The target is a DUF433 domain-containing protein: MTVTKSLDRIVIDPSILSGKPCIRGTRISVEFLLELFASGASKEDILRAYPQLEPEDIEQALSYVISSIRNETILDVPVKSVAHDDSN

The starting antibody Fv, numbered sequentially along each chain: VH: EVKLVESGGGLVQPGGSRKLSCAASGFFFKYYDMAWVRQAPGKGPEWVAFIDIDGDKKYYADTVTGRFTISRENAKNTLYLEMSSLRSEDTAMYYCARIMLGYVSDLTPDYWGQGTSVTVSS VL: DVVMTQTPLSLPVSLGDQASISCRSSQSLLDSNGSSDLHWYLQKPGQSPKLLIYKASNRFSGVPDRFSGSGSGTDFTLKISRVEAEDLGVYFCSQTTQLPFTFGGGTKLEIK

Modelled complex:
Amino acid sequence: MTVTKSLDRIVIDPSILSGKPCIRGTRISVEFLLELFASGASKEDILRAYPQLEPEDIEQALSYVISSIRNETILDVPVKSVAHDDSN
Amino acid sequence: EVKLVESGGGLVQPGGSRKLSCAASGFFFKYYDMAWVRQAPGKGPEWVAFIDIDGDKKYYADTVTGRFTISRENAKNTLYLEMSSLRSEDTAMYYCARIMLGYVSDLTPDYWGQGTSVTVSS
Amino acid sequence: DVVMTQTPLSLPVSLGDQASISCRSSQSLLDSNGSSDLHWYLQKPGQSPKLLIYKASNRFSGVPDRFSGSGSGTDFTLKISRVEAEDLGVYFCSQTTQLPFTFGGGTKLEIK
Repeated sequence: MTVTKSLDRIVIDPSILSGKPCIRGTRISVEFLLELFASGASKEDILRAYPQLEPEDIEQALSYVISSIRNETILDVPVKSVAHDDSN
Repeated sequence: EVKLVESGGGLVQPGGSRKLSCAASGFFFKYYDMAWVRQAPGKGPEWVAFIDIDGDKKYYADTVTGRFTISRENAKNTLYLEMSSLRSEDTAMYYCARIMLGYVSDLTPDYWGQGTSVTVSS
Repeated sequence: DVVMTQTPLSLPVSLGDQASISCRSSQSLLDSNGSSDLHWYLQKPGQSPKLLIYKASNRFSGVPDRFSGSGSGTDFTLKISRVEAEDLGVYFCSQTTQLPFTFGGGTKLEIK
């Protein structure tokens, strides 16, 4: 079962953090946010520490991970200089 | 707390070599771009070198290009600066600096180490 | 290279005074979003620089609200509303709009 989701706050740009998925307009990667959660940070802790972020940024980061685990097609993730690979 | 501890400085003769190290702790080192910044006595800081999280992109000030090499070992939470062909103009306090995680254009150091002194003198 | 010019070179104050430090760049520091890539640091004697303000007006974590930054493009100001003893030291502005990243020569905030 494929779930299609618009994640306009997640960006992949090869010139930023070697193309790791990041929150749009920032150098804060989805992976880094997961590392913070795994270390016991709450959503509120993260938003306090990184004022560049909005609650929806964190929500979309988690949705991106969920979709990736389910092997789902993610629409509207901007990719610069490298084609977005929906077939992973 | 974020800590950056530089080492490897000292007195060196012109034309000599030095390798500086910076030990990082208190943060996830592998997610941060890093830099070296130096400060000559009585002067403002001068950016020296930059390295991205994987070591794939490295940038150098024109004053050190071809003589200095920045590198990192993420498994050891350590940043390095190899300096060769040292000149008296390289005399400075050398700081390891972490590049903030912010907006894409936020490429400023947010935390600096205590520095290690390099003196190039005959 | 982008030249960063700070004035004054020395700023004597009494504790509790307002202080104002100027920084001018030789080229515009505006990015494509209309923000300015201008940052402020404080270096206390015997210490490394500490980030105060990034992108002209944003206070870094743990920086008291008596510090404020303003300005855009080429002309920038750091204000301290009520100077405290821990605010004394040398202030540097810096730019990250283009390589090489450059710093001002510093402004020493000191007691009259």

All structures and binding effects described here were computed, and none was measured.

In the first step, the VH Tyr31→Trp + Val104→His change decreased predicted affinity for the target. In CDR-H1, Tyr31 had hydrogen-bonded to target Glu31 and Glu35 and rested against target Phe32. In CDR-H3, Val104 had nestled against target Ile16, Gly25 and Thr26. The variant could not be placed reliably. Losing the tyrosine hydroxyl or crowding the valine's site could have been responsible, and the starting design remained the current lead.

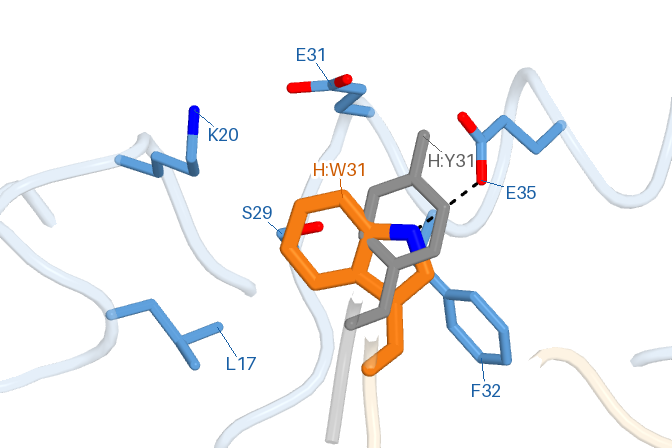
VH Tyr31→Trp near target Glu31, Phe32 and Glu35, with the old side chain gray, the new one orange and the target's residues blue. Each close-up shows one of several predicted models, with close polar atoms joined by dashes; the text counts only contacts that most of the models share.

For the mutant VH Leu101→Gly + Gly102→Asp, predicted binding was greatly diminished. Leu101 had lain against target Arg27 and Phe32, while Gly102 had made a backbone-to-backbone hydrogen bond with that arginine. No dependable model of the complex emerged. The pair removed a hydrophobic side chain and restricted a flexible backbone position, either of which might have unsettled CDR-H3.

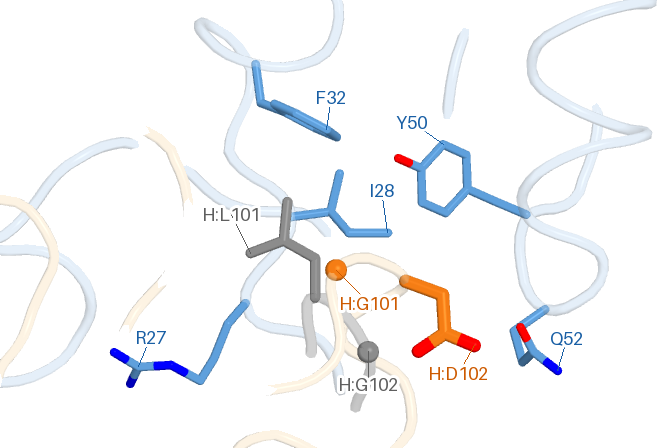
VH Leu101→Gly + Gly102→Asp with target Arg27, Ile28 and Phe32.

Introducing VH Asp54→Gly + Tyr103→Ala brought a decline in predicted binding. Asp54, in CDR-H2, had hydrogen-bonded to target Ser18, and Tyr103 had leaned on target Gln52. Both mutations stripped away contacting side chains, although the variant's position was too uncertain to show what followed.

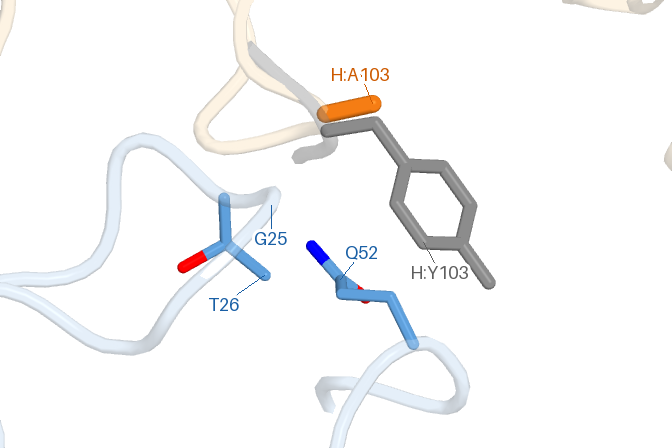
VH Tyr103→Ala with target Gly25, Thr26 and Gln52.

With VH Phe28→Pro + Tyr32→His + Thr108→Ile, the modelled hold on the target loosened sharply. Phe28 had covered target helix residues Glu35 and Leu36, Tyr32 had met target Phe32, and Thr108 had made no lasting contact. The new arrangement was unresolved, but proline would offer less surface to the helix and could have distorted CDR-H1.

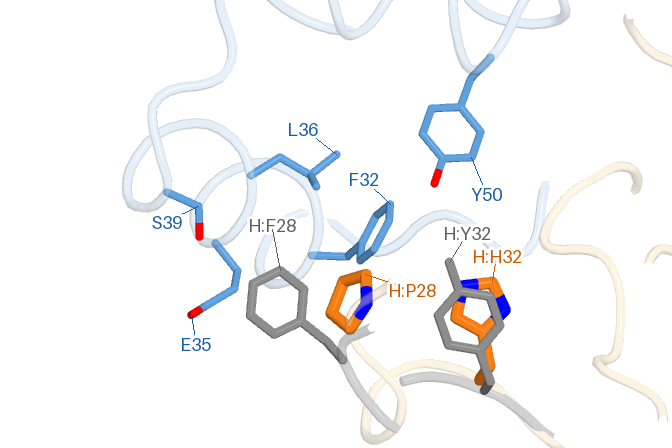
VH Phe28→Pro + Tyr32→His with target Phe32, Glu35 and Leu36.

In the VH Tyr32→His + Ile53→Gln variant, the predicted interaction was strengthened. His32 gave up the contact with target Phe32, which VH Phe28 now reached. Gln53 stayed against target Leu17 but left target Lys20, and VH Asp54 traded its bond to target Ser18 for a salt bridge with that lysine. VH Leu101 gained target Tyr50, while VH Leu107 lost target Arg27. The benefit may have come from this resettling. The variant became the current lead, suggesting that His32 alone had not caused the previous step's loss.

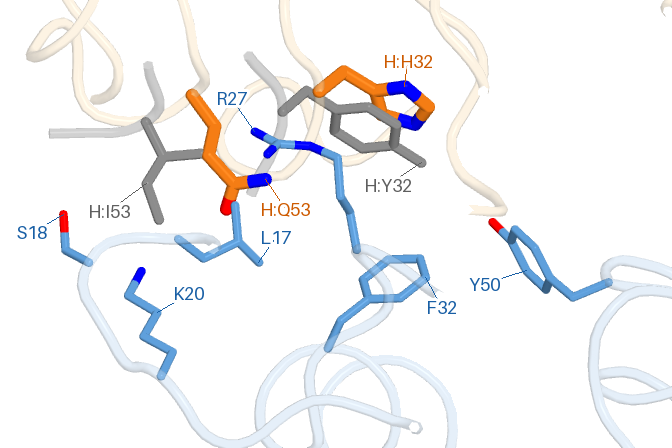
VH Ile53→Gln + Tyr32→His with target Leu17, Lys20 and Phe32.

The VH Met100→Phe + Leu107→Ile change lowered the binder's predicted affinity. Neither position had touched the target consistently in the current lead. Phe100 only grazed target Gln52, Ile107 stayed clear, and the VH Leu101 backbone gained a hydrogen bond to the same glutamine. These contacts did not account for the decline.

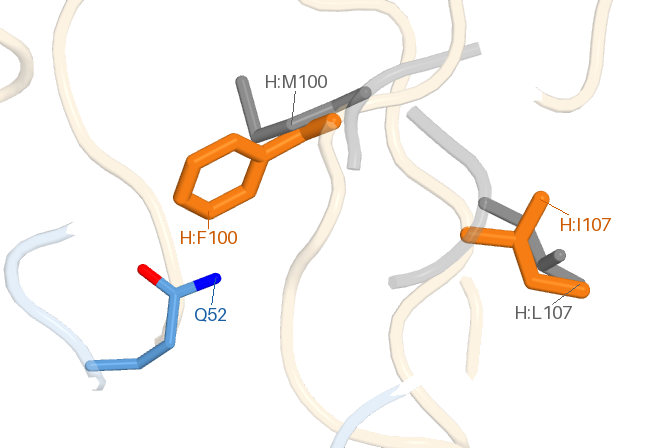
VH Met100→Phe + Leu107→Ile near target Gln52.

For the mutant VH Asp52→Glu + Met100→Phe + Asp110→Glu, computed binding was enhanced. Asp52 had hardly reached target Arg27, whereas glutamate, one methylene longer, lay against it and formed a salt bridge. Phe100 settled on target Gln52, and position 110 remained out of contact. VH His32 now met target Phe32 and hydrogen-bonded to target Tyr50, though the salt bridge from VH Asp54 to target Lys20 disappeared. Because Phe100 had also appeared in a weaker variant, the acid's added reach was a plausible but unisolated explanation. All three mutations entered the current lead.

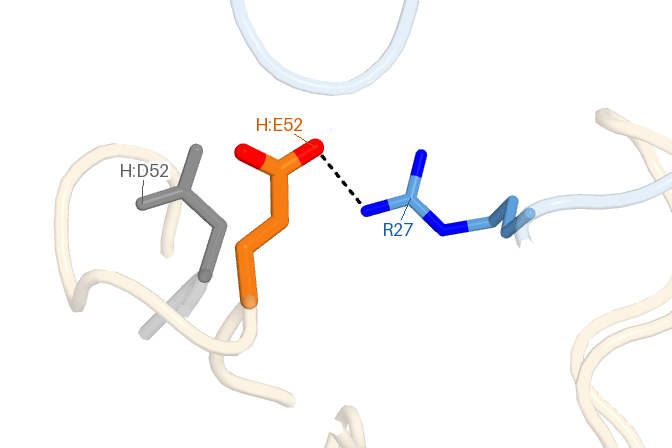
VH Asp52→Glu with target Arg27.

Introducing VH Tyr31→Ser + Tyr103→Thr + VL Tyr54→Asp produced a steep decline in predicted binding. VH Tyr31 had spanned target Glu31, Phe32 and Glu35, VH Tyr103 had sat against target Gly25, and framework VL Tyr54 had rested on target Pro51. The model gave no trustworthy placement, perhaps because the small polar replacements could not supply that much aromatic surface.

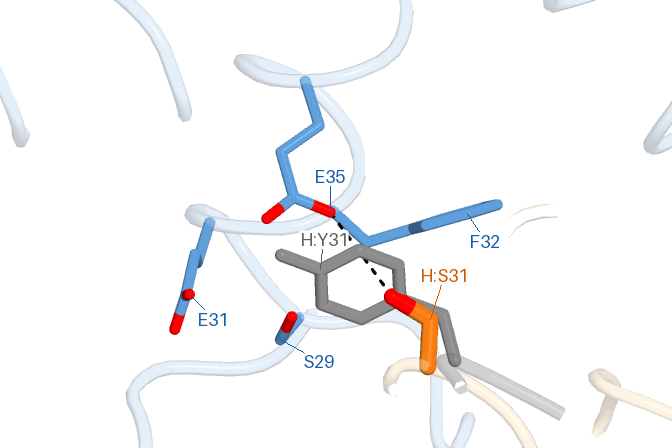
VH Tyr31→Ser with target Glu31, Phe32 and Glu35.

With VH Asp33→Leu + Val104→Ile + VL Tyr54→Met, the predicted grip on the target loosened. Leu33 still touched target Arg27 but could not replace the aspartate's salt bridge, and the bridge from VH Glu52 vanished too. VL Met54 lost target Pro51. Ile104 extended its contacts from target Ile16 to Gly25, Thr26 and Arg27, apparently too little to compensate for leaving the arginine without its acidic partners.

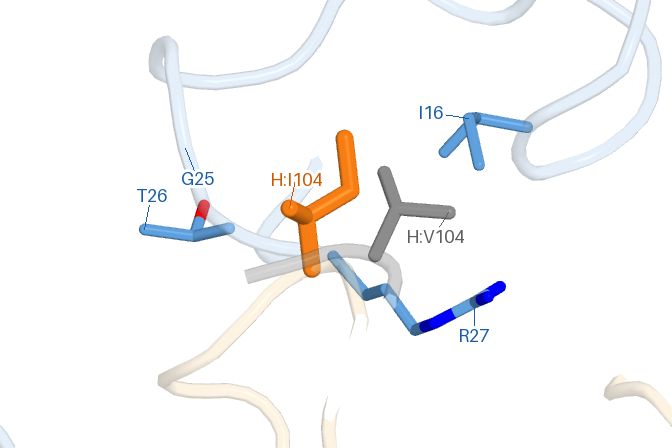
VH Val104→Ile with target Ile16, Gly25, Thr26 and Arg27.

In the VH Phe28→Trp + Glu52→Ser + Asp56→Ser variant, the modelled interaction was weakened. Phe28 had stretched across target Phe32, Glu35, Leu36 and Ser39, but the larger tryptophan lost Leu36 and Ser39. Ser52 forfeited the salt bridge to target Arg27, and Ser56 lost a glancing contact with target Ser18. Both ring fit and charge pairing may have suffered.

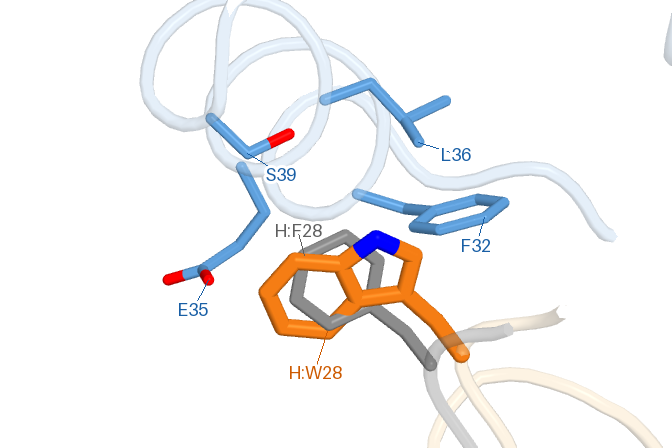
VH Phe28→Trp with target Phe32, Glu35, Leu36 and Ser39.

The VH Phe100→Leu + Val104→Leu + VL Tyr54→Gln change reduced predicted affinity. Leu100 no longer reached target Gln52, VL Gln54 let go of target Pro51, and VH His32 lost its bond to target Tyr50. Like isoleucine before it, Leu104 added contacts with target Gly25 and Thr26, but these seemingly did not offset the loss of the aromatic rings.

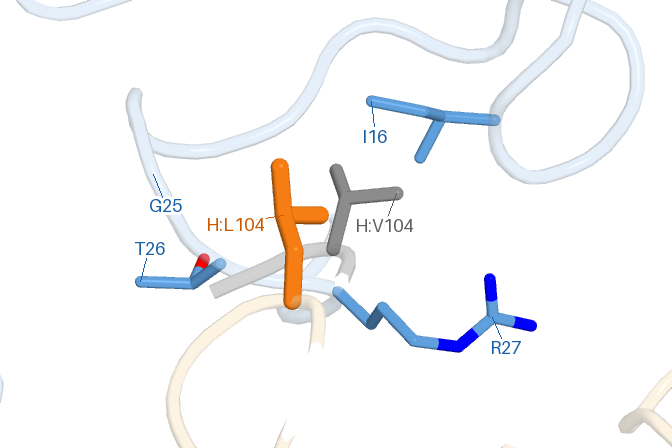
VH Val104→Leu with target Ile16, Gly25 and Thr26.

For the mutant VH Tyr31→Phe + Glu52→Leu + Asp54→Ser, predicted binding was markedly diminished. Phe31 preserved the ring's packing but had no hydroxyl to bond with target Glu31. Leu52 merely brushed target Arg27, Ser54 drifted from target Ser18, and VH Lys57 lost its bond to the backbone of target Ser15. The result suggested that nonpolar bulk was a poor substitute for polar partners beside these charged residues.

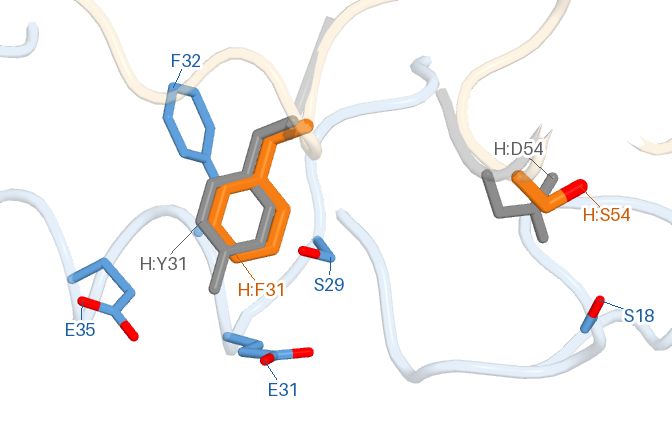
VH Tyr31→Phe + Asp54→Ser with target Ser18, Glu31, Phe32 and Glu35.

Introducing VH Phe100→Leu + Leu101→Thr gave a large drop in computed binding. Leu100 again fell short of target Gln52. Thr101 kept its contact with target Ile28 and its backbone bond to Gln52, and picked up target Tyr50, but lost target Arg27 and Phe32. As with glycine earlier, the smaller side chain probably left this hydrophobic site underfilled.

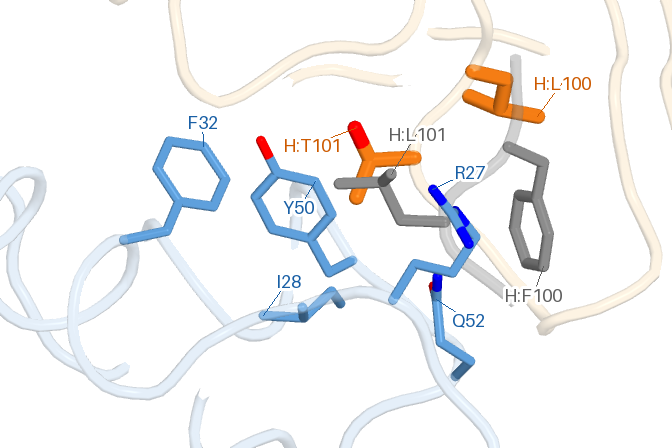
VH Leu101→Thr + Phe100→Leu with target Arg27, Ile28, Phe32, Tyr50 and Gln52.

With VH Tyr31→Asn + Asp33→Asn + VL Tyr54→Lys, the expected hold on the target loosened considerably. The mutations removed the rings that had met the target's Glu31–Glu35 helix and Pro51, and neutralized an acid paired with target Arg27. Any of these could have contributed, and no reliable structure was available to separate them.

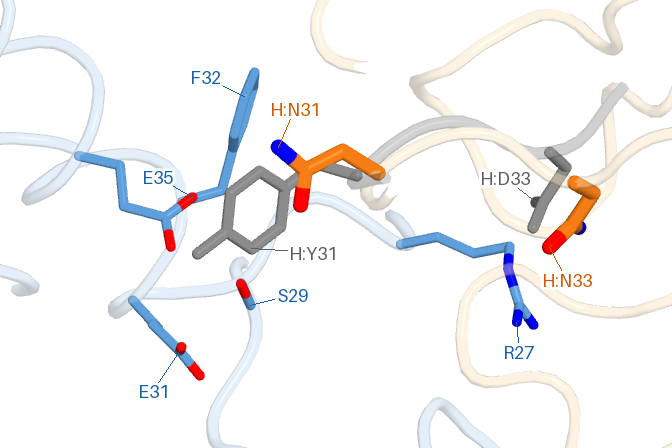
VH Tyr31→Asn + Asp33→Asn with target Arg27, Glu31, Phe32 and Glu35.

In the VH His32→Val + Tyr103→Ser variant, the predicted interaction was weakened. Val32 lost the histidine's contacts with target Phe32 and Tyr50, including the hydrogen bond to the latter. Ser103 only skimmed target Gly25, Thr26 and Arg27, without the earlier backbone bond to Gly25. New contacts elsewhere, such as VH Asp54 with target Ser18, apparently did not make up for the smaller side chains.

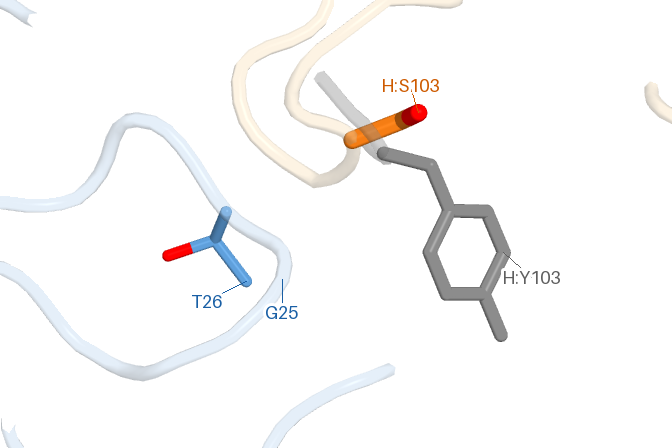
VH Tyr103→Ser with target Gly25 and Thr26, the old binder laid onto the new pose.

The VH Ser105→Asn + Thr108→Ile change increased predicted affinity. Neither CDR-H3 position engaged the target steadily before or after, so any effect was presumably indirect, perhaps through loop shape. VH Glu52 gained a hydrogen bond to the backbone of target Leu17, VH Asp54 bonded to target Ser18, and VH Phe100 met target Tyr50. Meanwhile, the bonds from VH His32 to target Tyr50 and from VH Leu101 to target Gln52 were lost. Both mutations were kept, which suggested that Ile108 alone had not caused the fourth step's decline.

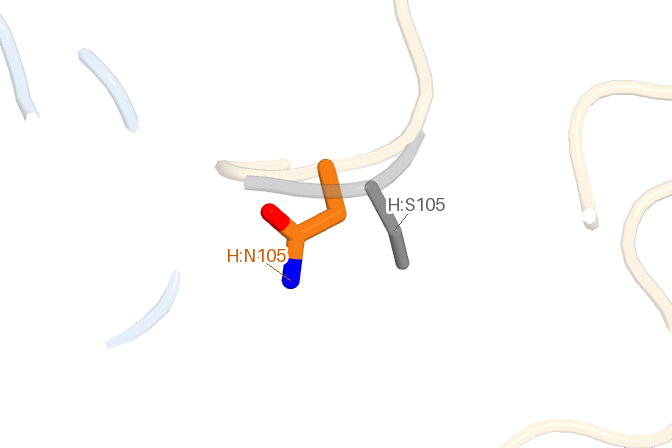
VH Ser105→Asn, with no target residue close enough to be drawn.

That variant was the best overall, with a confidently modelled interface and predicted binding far above that of the starting design. It carried VH Tyr32→His + Asp52→Glu + Ile53→Gln + Met100→Phe + Ser105→Asn + Thr108→Ile + Asp110→Glu, with VL unchanged.

Its sequence was: VH: EVKLVESGGGLVQPGGSRKLSCAASGFFFKYHDMAWVRQAPGKGPEWVAFIEQDGDKKYYADTVTGRFTISRENAKNTLYLEMSSLRSEDTAMYYCARIFLGYVNDLIPEYWGQGTSVTVSS VL: DVVMTQTPLSLPVSLGDQASISCRSSQSLLDSNGSSDLHWYLQKPGQSPKLLIYKASNRFSGVPDRFSGSGSGTDFTLKISRVEAEDLGVYFCSQTTQLPFTFGGGTKLEIK

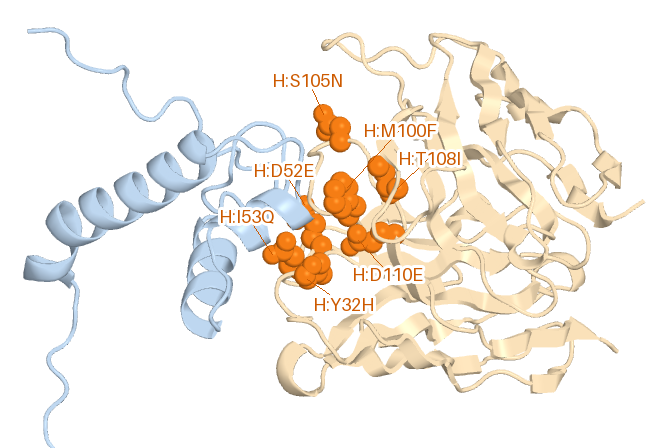
The whole final complex, with the target pale blue, the binder pale orange and the side chains that differ from the start as orange spheres.

Every step combined mutations, so preferences at individual positions remained inferences. The predictions favored acids at VH 33 and 52 around target Arg27, with glutamate supplying the reach at 52. Against the target helix, they favored VH Phe28 and VH Tyr31, whose hydroxyl bonded to target Glu31, alongside VH His32. In CDR-H3, they favored Phe100 near target Tyr50, Leu101 against target Arg27, Phe32 and Tyr50, and a flexible Gly102. VH Val104 was enough to meet target Ile16 and bond to the Gly25 backbone, while the polar VH Gln53, Asp54, Asp56 and Lys57 suited the target's Ser15–Ser18 loop.

The changes to avoid, on these predictions, were removing the charges facing target Arg27, shrinking VH Leu101, and replacing VH Phe28 or the tyrosines at VH 31, VH 103 and VL 54. Larger residues at VH 104 appeared only in weaker variants, even when they added contacts.